# Engineering a nanobody against histidinol-phosphate aminotransferase 2

The target is histidinol-phosphate aminotransferase 2 from Pseudomonadota, an enzyme of histidine biosynthesis. The sequence used here may be a single domain of it.

Target sequence: MQDTEYLEEGRRLNESGMLQLQEGFRELGLGWIPSKGNFICVDLGQVAAPVFQGLLREGVIVRPVANYGMPNHLRITIGLPAENSRFLEALAKVLARG

The site spans two helices and neighboring loops, where leucines and alanines lie among charged side chains.

Starting nanobody: QVQLVESGGGLVQPGGSLRLSCAASGSISDIRAMGWYRQAPGKQRELVAHIFSLGLTVYADSVKGRFTISRDNAKNTVYLQMNSLKPEDTAVYYCNEKTTEPGTPIFSREGVSQSWGQGTQVTVSS

Co-folded model of the target and the binder:
């Protein structure tokens, strides 16, 4: 019973975090590939490696996916609302510099 | 076209505060982001802060924690609250807006139109 409540809370947080990230990507004019998992792949419209390095400098760790034939994408793990906001702020800052 | 009207610059002592305002008018329905850049003598214009239409904010490292950008959507006005001002913040501050075609990344070099205010001087000096 308690495990079921835990699983449902995790599902709700994942769904709301997915929407939060999608809204941020739309504000930045970026595309994405939705998923049913705990991640989303953002389409940066540019080669992702410099953006990945900039995010690292901001203390934000994401997953490059160029080795899967997606050099313009990053895989983002969906986190808590504050973590997602920190990621979006860092992403926007890195893109504004580049 | 978008027209930007700035106000709030001035002279202030270190540690002081100022609030800048920028009101947008004209063809404002397509504005995706508004914000502030600054340019000190002999330096390149640099981003200070941006706010997007749905609330995402971006700050330069040098101002984060001291400056707060906000937006009044009913008035199409953005504000920059500048606290704990330092001599290094001395610059001309320019309001900026970015308008994009749908589906265009906001920071791309193509498909983004920008408008700039006339600039307002902020001087932080003892």

Residues are numbered sequentially along each chain, not by an antibody scheme. Every structure and binding outcome here is computed; none is measured.

In the binder's CDR2, Phe52 rests on target Glu27 and Leu28, Leu54 on target Glu23 and Glu27, Leu56 on target Leu28, Leu88 and Glu89, and Val58 on target Ala92 and Lys93. In CDR3, Pro105 meets target Leu30, Ile106 meets target Leu28, and Phe107 covers target Leu95 and Ala96. This design is the first running best.

## Leu56→Glu, Pro105→Thr and Phe107→Ile

In the Leu56→Glu, Pro105→Thr and Phe107→Ile mutant, predicted binding is far weaker than in the running best. All three original side chains lie against target leucines, and the mutant has no reliable pose. A carboxylate beside target Leu88 and Glu89 is a plausible liability, but the edits cannot be judged separately.

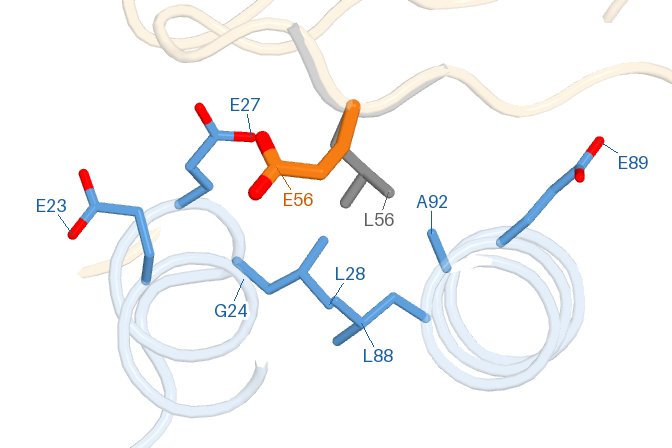
Leu56→Glu is laid onto the earlier pose, with the old side chain gray, the new one orange, and target residues, including Leu28, Leu88 and Glu89, blue. In every panel, a dashed line is a polar contact in that particular model; the text follows the consensus of the predictions, so the two can differ.

## Gly103→Gln, Ile106→Asn and Phe107→Pro

Modeled here are Gly103→Gln, Ile106→Asn and Phe107→Pro, and they appear to impair binding severely. Binder Gly103 only grazes target Gly29, but Ile106 both packs against target Leu28 and hydrogen-bonds to it, backbone to backbone. The mutant cannot be placed with confidence, perhaps because CDR3 gives up two large hydrophobic side chains.

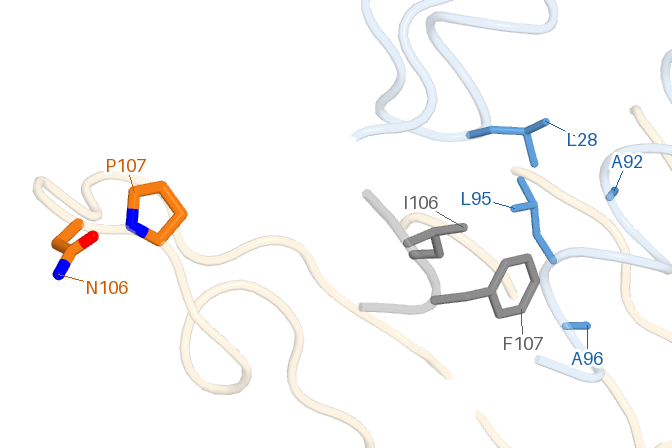
Phe107→Pro and Ile106→Asn are overlaid on the earlier pose near target Leu28, Leu95 and Ala96.

## Val58→Asp, Gly103→Tyr and Phe107→Gln

With Val58→Asp, Gly103→Tyr and Phe107→Gln, the computed interaction is greatly weakened. Polar groups replace the valine on target Ala92 and Lys93 and the ring on target Leu95 and Ala96. No dependable pose emerges, possibly because burying such groups strips away their water with little return.

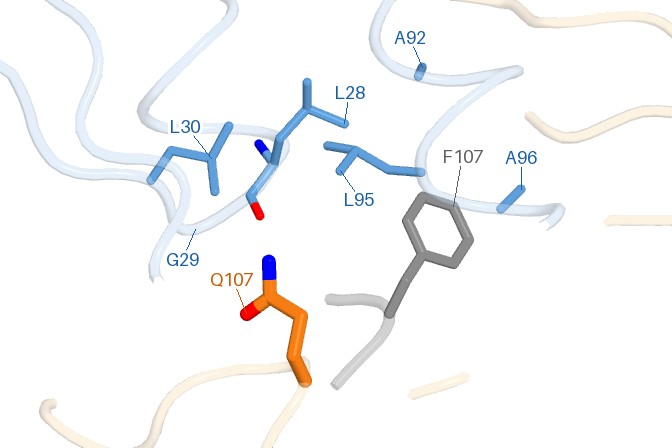
Phe107→Gln is superimposed on the earlier pose beside target Leu28, Leu95 and Ala96.

## Tyr59→Thr and Phe107→Ile

In the Tyr59→Thr and Phe107→Ile mutant, binding is expected to be far weaker, and the pose is uncertain. Binder Tyr59 only brushes target Lys93, so suspicion falls on the ring lost from target Leu95 and Ala96. Isoleucine is also hydrophobic, which suggests that size or shape matters, although Tyr59→Thr may contribute.

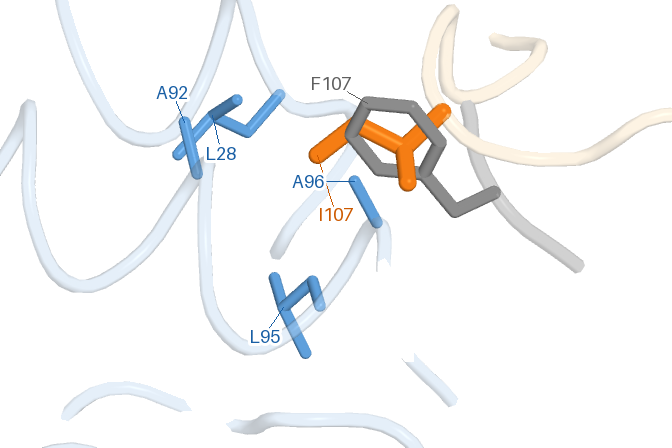
Phe107→Ile is shown with target Leu28, Ala92, Leu95 and Ala96.

## Leu54→His and Tyr59→His

Modeling Leu54→His with Tyr59→His leaves binding about unchanged. Binder His54 keeps the packing and backbone hydrogen bond at target Glu27, gives up packing on Glu23, and adds hydrogen bonds to both glutamates. Binder His59 stays peripheral. Position 54 seems to tolerate polarity, but the starting design remains the running best.

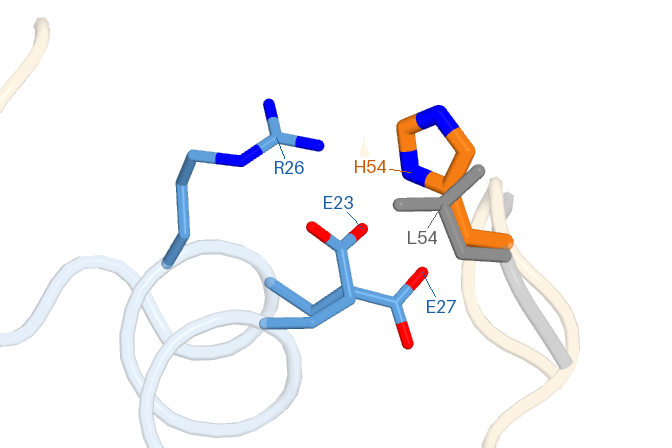
Leu54→His is shown with target Glu23, Arg26 and Glu27.

## Leu54→Arg, Gly55→Val and Phe107→Tyr

With Leu54→Arg, Gly55→Val and Phe107→Tyr, the predicted interaction is strengthened. Arg54 forms a salt bridge with target Glu23, which leucine cannot do. Where Gly55 hardly reaches the target, Val55 packs against its Glu23 and makes a backbone hydrogen bond to its Glu27. Tyr107 covers target Leu95 and Ala96 as before. Charge pairing and fuller packing may explain the gain, and all three edits are carried forward.

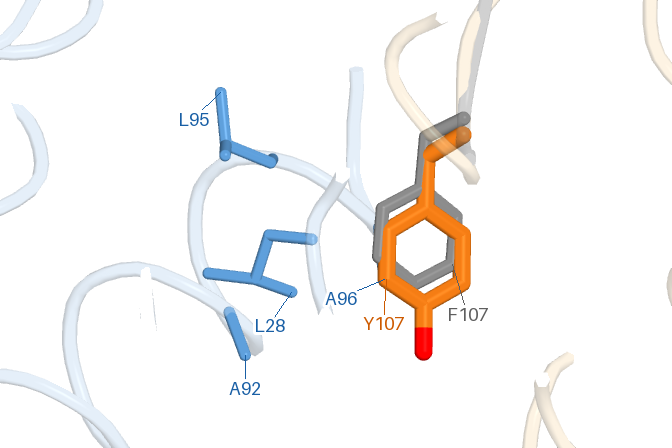
Phe107→Tyr is shown beside target Leu28, Ala92, Leu95 and Ala96.

## Thr57→Asn and Tyr107→Phe

In the Thr57→Asn and Tyr107→Phe mutant, modeled binding is weaker than in the running best. Position 57 still grazes target Glu89 and the ring still covers target Leu95 and Ala96, so local contacts offer no explanation. Elsewhere, binder Ser53 loses a backbone hydrogen bond to target Glu27, and binder Asp61 its packing on target Lys93.

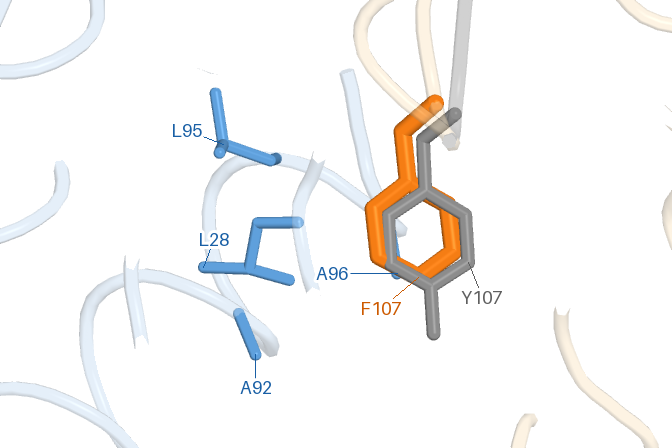
Tyr107→Phe is shown beside target Leu28, Ala92, Leu95 and Ala96.

## Arg54→Val and Tyr107→Glu

Here the model carries Arg54→Val and Tyr107→Glu, which appear to impair binding greatly. Valine cannot keep the salt bridge to target Glu23, and glutamate brings a charge to the position facing nonpolar target Leu95 and Ala96. Either could explain the lack of a credible pose.

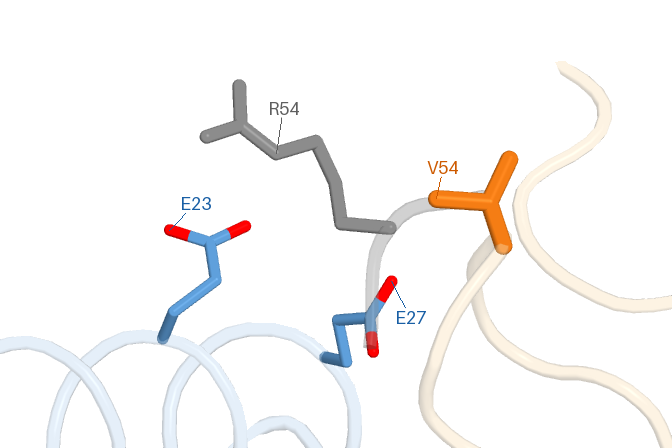
Arg54→Val is laid onto the earlier pose near target Glu23 and Glu27.

## Val55→Lys, Leu56→His and Pro105→Tyr

With Val55→Lys, Leu56→His and Pro105→Tyr, the computed interaction is sharply weakened. In the running best, Val55 lies on target Glu23, Leu56 on target Leu28 and Leu88, and Pro105 on target Leu30. Larger, more polar replacements may fit poorly, though no trustworthy pose shows how.

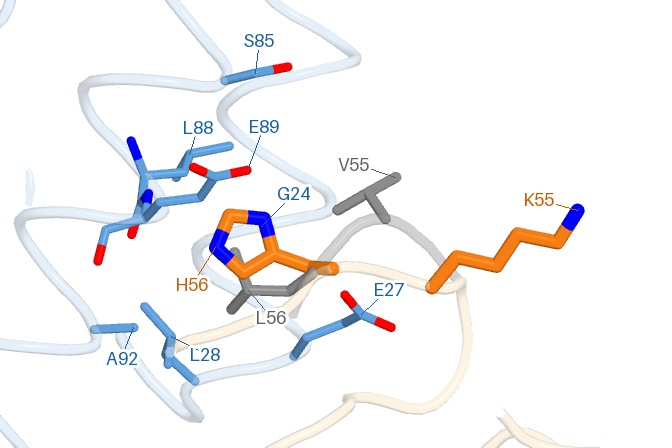
Leu56→His and Val55→Lys are overlaid on the earlier pose near target Glu27, Leu28, Leu88 and Glu89.

## Arg54→Lys, Thr57→Asn and Tyr107→Gly

In the Arg54→Lys, Thr57→Asn and Tyr107→Gly mutant, predicted binding is far weaker and the pose unresolved. Lysine retains the charge that pairs with target Glu23, and binder Thr57 is marginal. Glycine leaves no side chain for target Leu95 and Ala96, making it the likeliest cause, though an unproven one.

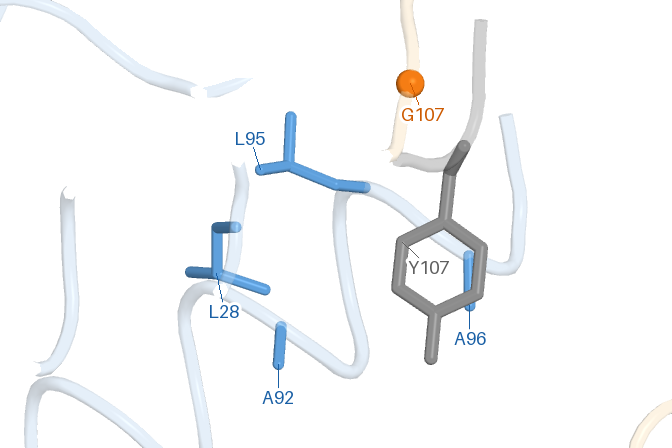
Tyr107→Gly is superimposed on the earlier pose beside target Leu28, Ala92, Leu95 and Ala96.

## Val55→Tyr, Pro105→Leu and Ile106→Leu

Modeled together, Val55→Tyr, Pro105→Leu and Ile106→Leu appear to impair binding severely. The original residues contact target Glu23, Leu30 and Leu28, respectively, and the new contacts cannot be assigned reliably. Tyrosine may crowd CDR2, while removing proline may loosen CDR3.

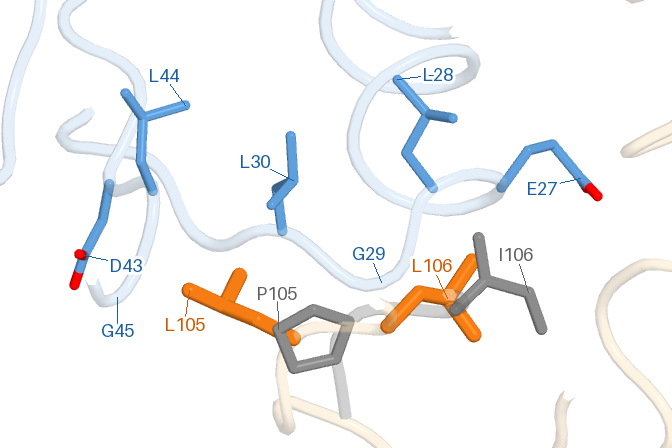
Pro105→Leu and Ile106→Leu are shown with target Leu28, Gly29, Leu30 and Leu44.

## Lys98→Arg and Thr104→Ile

With Lys98→Arg and Thr104→Ile, the predicted interaction is greatly strengthened. Thr104 merely skims target Leu28 and Gly29, whereas the Ile104 backbone hydrogen-bonds to that of Gly29. Neither residue at binder position 98 makes steady contact, so these CDR3 edits may act by shaping the loop. The gain comes despite binder Ser53 losing a hydrogen bond to target Glu27 and binder Asp61 its packing on target Lys93. Both edits join the running best.

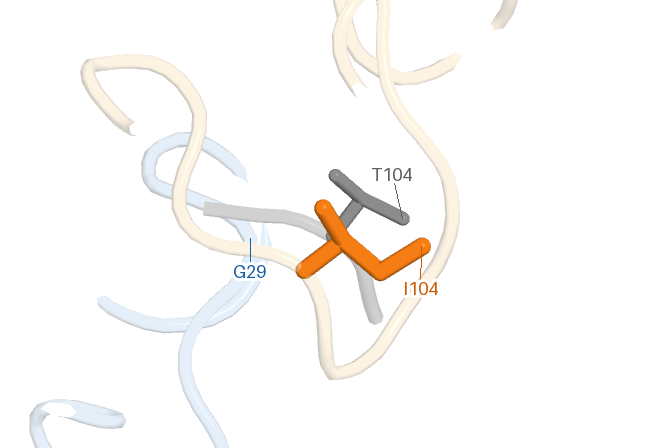
Thr104→Ile is shown next to target Gly29.

## Asp30→Arg, Pro105→Ser and Glu110→Gly

In the Asp30→Arg, Pro105→Ser and Glu110→Gly mutant, computed binding is far weaker. Binder positions 30 and 110 have little or no contact before or after. Pro105 packs against target Leu30, but serine only brushes that area. Losing proline's nonpolar, rigid ring plausibly outweighs new packing between binder Arg54 and target Glu27.

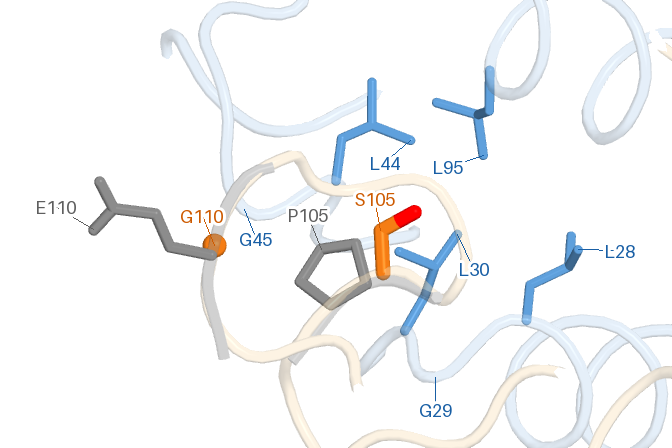
Pro105→Ser and Glu110→Gly are shown with target Leu28, Gly29, Leu30 and Leu95.

## Ile106→Trp and Tyr107→Asp

This model carries Ile106→Trp and Tyr107→Asp, which appear to impair binding greatly and leave no convincing pose. Tryptophan may be too bulky against target Leu28, and aspartate is a poor chemical match for target Leu95 and Ala96.

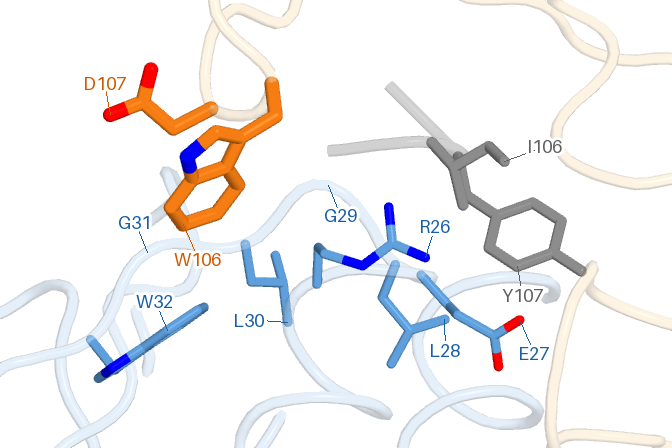
Ile106→Trp and Tyr107→Asp are laid onto the earlier pose beside target residues Arg26 through Trp32.

## His50→Leu, Leu56→Pro and Ile106→Leu

With His50→Leu, Leu56→Pro and Ile106→Leu, the modeled interaction is strengthened. Pro56 gives up leucine's backbone hydrogen bond to target Glu27 and its contact with Leu28, settling against target Ser85, Leu88 and Glu89. Leu50 just reaches target Ala96, where histidine makes no steady contact. Leu106 preserves the packing and backbone bond at target Leu28, so its earlier poor showing probably reflects the accompanying edits.

Binder Val55 leaves target Glu23, while binder Leu47, Phe52 and Arg54 gain packing on target Arg97, Ala92 and Glu27, respectively. CDR2 may thus sit more snugly across both helices. All three edits are carried forward.

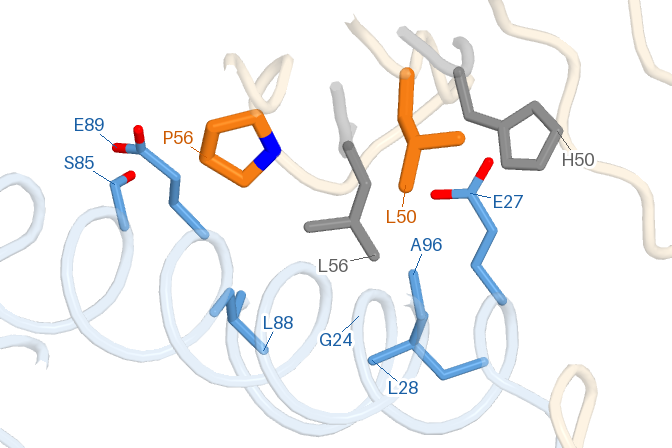
Leu56→Pro and His50→Leu are shown with target Glu27, Ser85, Leu88, Glu89 and Ala96.

## Thr57→Gln, Tyr59→Thr and Leu106→Asn

In the Thr57→Gln, Tyr59→Thr and Leu106→Asn mutant, binding is expected to be far weaker. The CDR2 edits affect only glancing contacts, but Asn106 loses both the packing and the backbone bond at target Leu28 and lies on target Arg26. The pose shifts, bringing binder Tyr107 against target Trp32. A hydrophobic residue at 106 probably helps hold CDR3 in register.

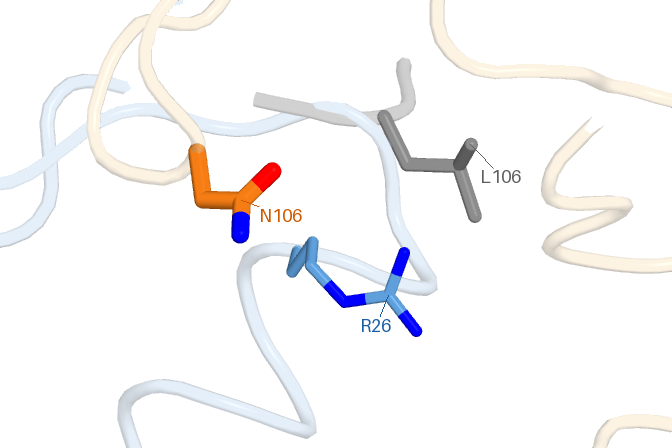
Leu106→Asn is shown near target Arg26, with the old binder laid onto the new pose.

## Ile31→Val, Ser53→Asp and Val55→Ser

When modeled, Ile31→Val, Ser53→Asp and Val55→Ser appear to impair binding severely. In CDR1, the shorter Val31 loses contact with target Glu27. Asp53 keeps its backbone bond to that glutamate but places a like charge nearby. Ser55 adds a hydrogen bond there, yet forfeits valine's packing on target Gly24, Glu27, Leu28 and Leu88. Repulsion and lost packing may both contribute.

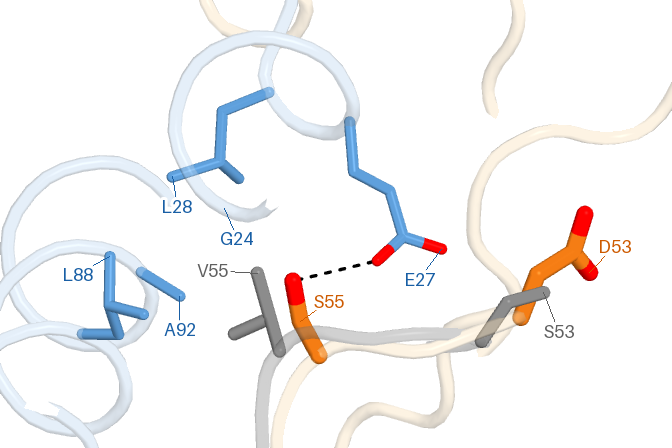
Val55→Ser and Ser53→Asp are shown with target Gly24, Glu27, Leu28 and Leu88.

## Gly103→Asn, Leu106→Tyr and Tyr107→Phe

With Gly103→Asn, Leu106→Tyr and Tyr107→Phe, the predicted interaction is weakened. Asn103 loses a faint contact with target Gly29, Tyr106 retains the hold on target Leu28, and Phe107 adds that leucine to its partners. However, binder Pro56 and Pro105 lose their packing on target Leu88 and Leu30, respectively, and binder Leu47 trades target Arg97 for Ala96. Accommodating a ring at 106 may disturb the wider fit.

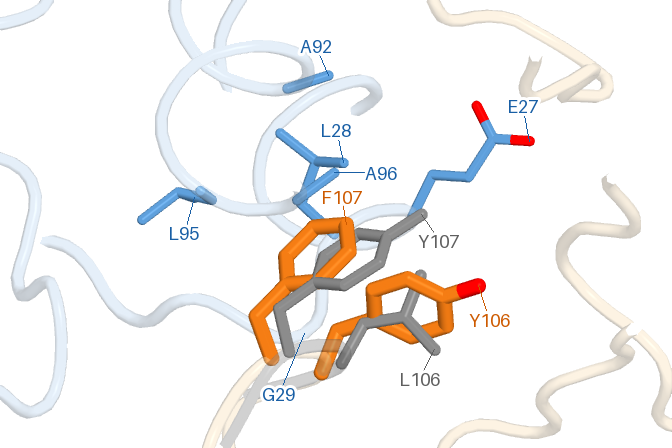
Tyr107→Phe and Leu106→Tyr are shown with target Leu28, Gly29, Leu95 and Ala96.

## Leu50→Tyr and Ser53→Leu

In the Leu50→Tyr and Ser53→Leu mutant, computed binding is far weaker. Tyr50 loses the light touch on target Ala96, while Leu53 keeps the backbone bond to target Glu27. Binder Arg54 no longer packs against that glutamate, nor Pro105 against target Leu30, so the added bulk may act indirectly.

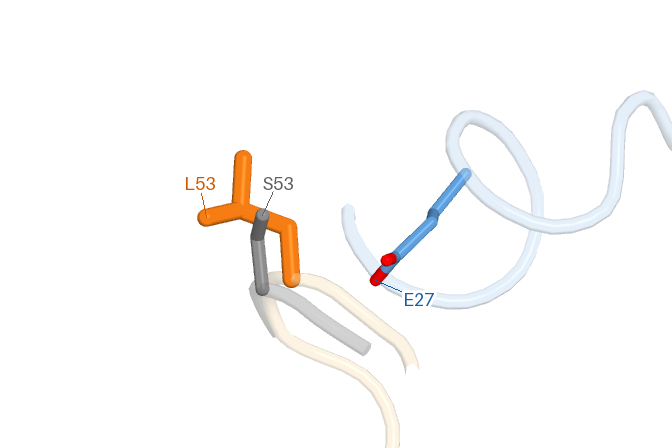
Ser53→Leu is shown beside target Glu27.

## What this target wants from a binder

The best design overall carries His50→Leu, Leu54→Arg, Gly55→Val, Leu56→Pro, Lys98→Arg, Thr104→Ile, Ile106→Leu and Phe107→Tyr. It is predicted to bind far better than the start, with a confidently modeled interface.

Final nanobody: QVQLVESGGGLVQPGGSLRLSCAASGSISDIRAMGWYRQAPGKQRELVALIFSRVPTVYADSVKGRFTISRDNAKNTVYLQMNSLKPEDTAVYYCNERTTEPGIPLYSREGVSQSWGQGTQVTVSS

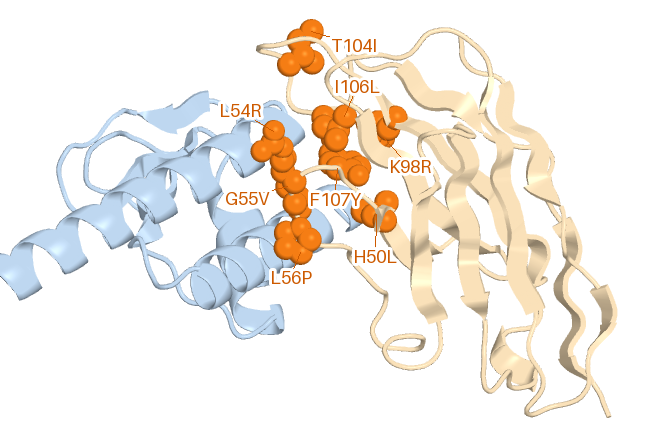
The final complex is shown with the target pale blue, the binder pale orange, and side chains that differ from the start as orange spheres.

In CDR2, the predictions favor arginine at 54 opposite target Glu23, with compact nonpolar Val55 and Pro56 against the helices. Binder residues 53 to 55 make backbone hydrogen bonds to target Glu27, against which binder Ile31 and Phe52 also pack. Binder Val58 lies on target Glu89 and Lys93, which form salt bridges with framework Lys64 and Asp61, respectively.

In CDR3, they favor proline at 105 on target Leu30, leucine or isoleucine at 106 on target Leu28, and an aromatic ring at 107 on target Leu95 and Ala96. Tyrosine may be preferable to phenylalanine, although no mutant isolates that difference. Binder Arg98 and Ile104 are favored as a pair, though neither is a main contact in the final model.

Because every mutant combines edits, the cautions are inferences. The predictions disfavor designs that replace Pro105, remove the ring at 107, put asparagine or a bulky ring at 106, make 55 or 56 polar, or add bulk or negative charge at 53, beside target Glu27.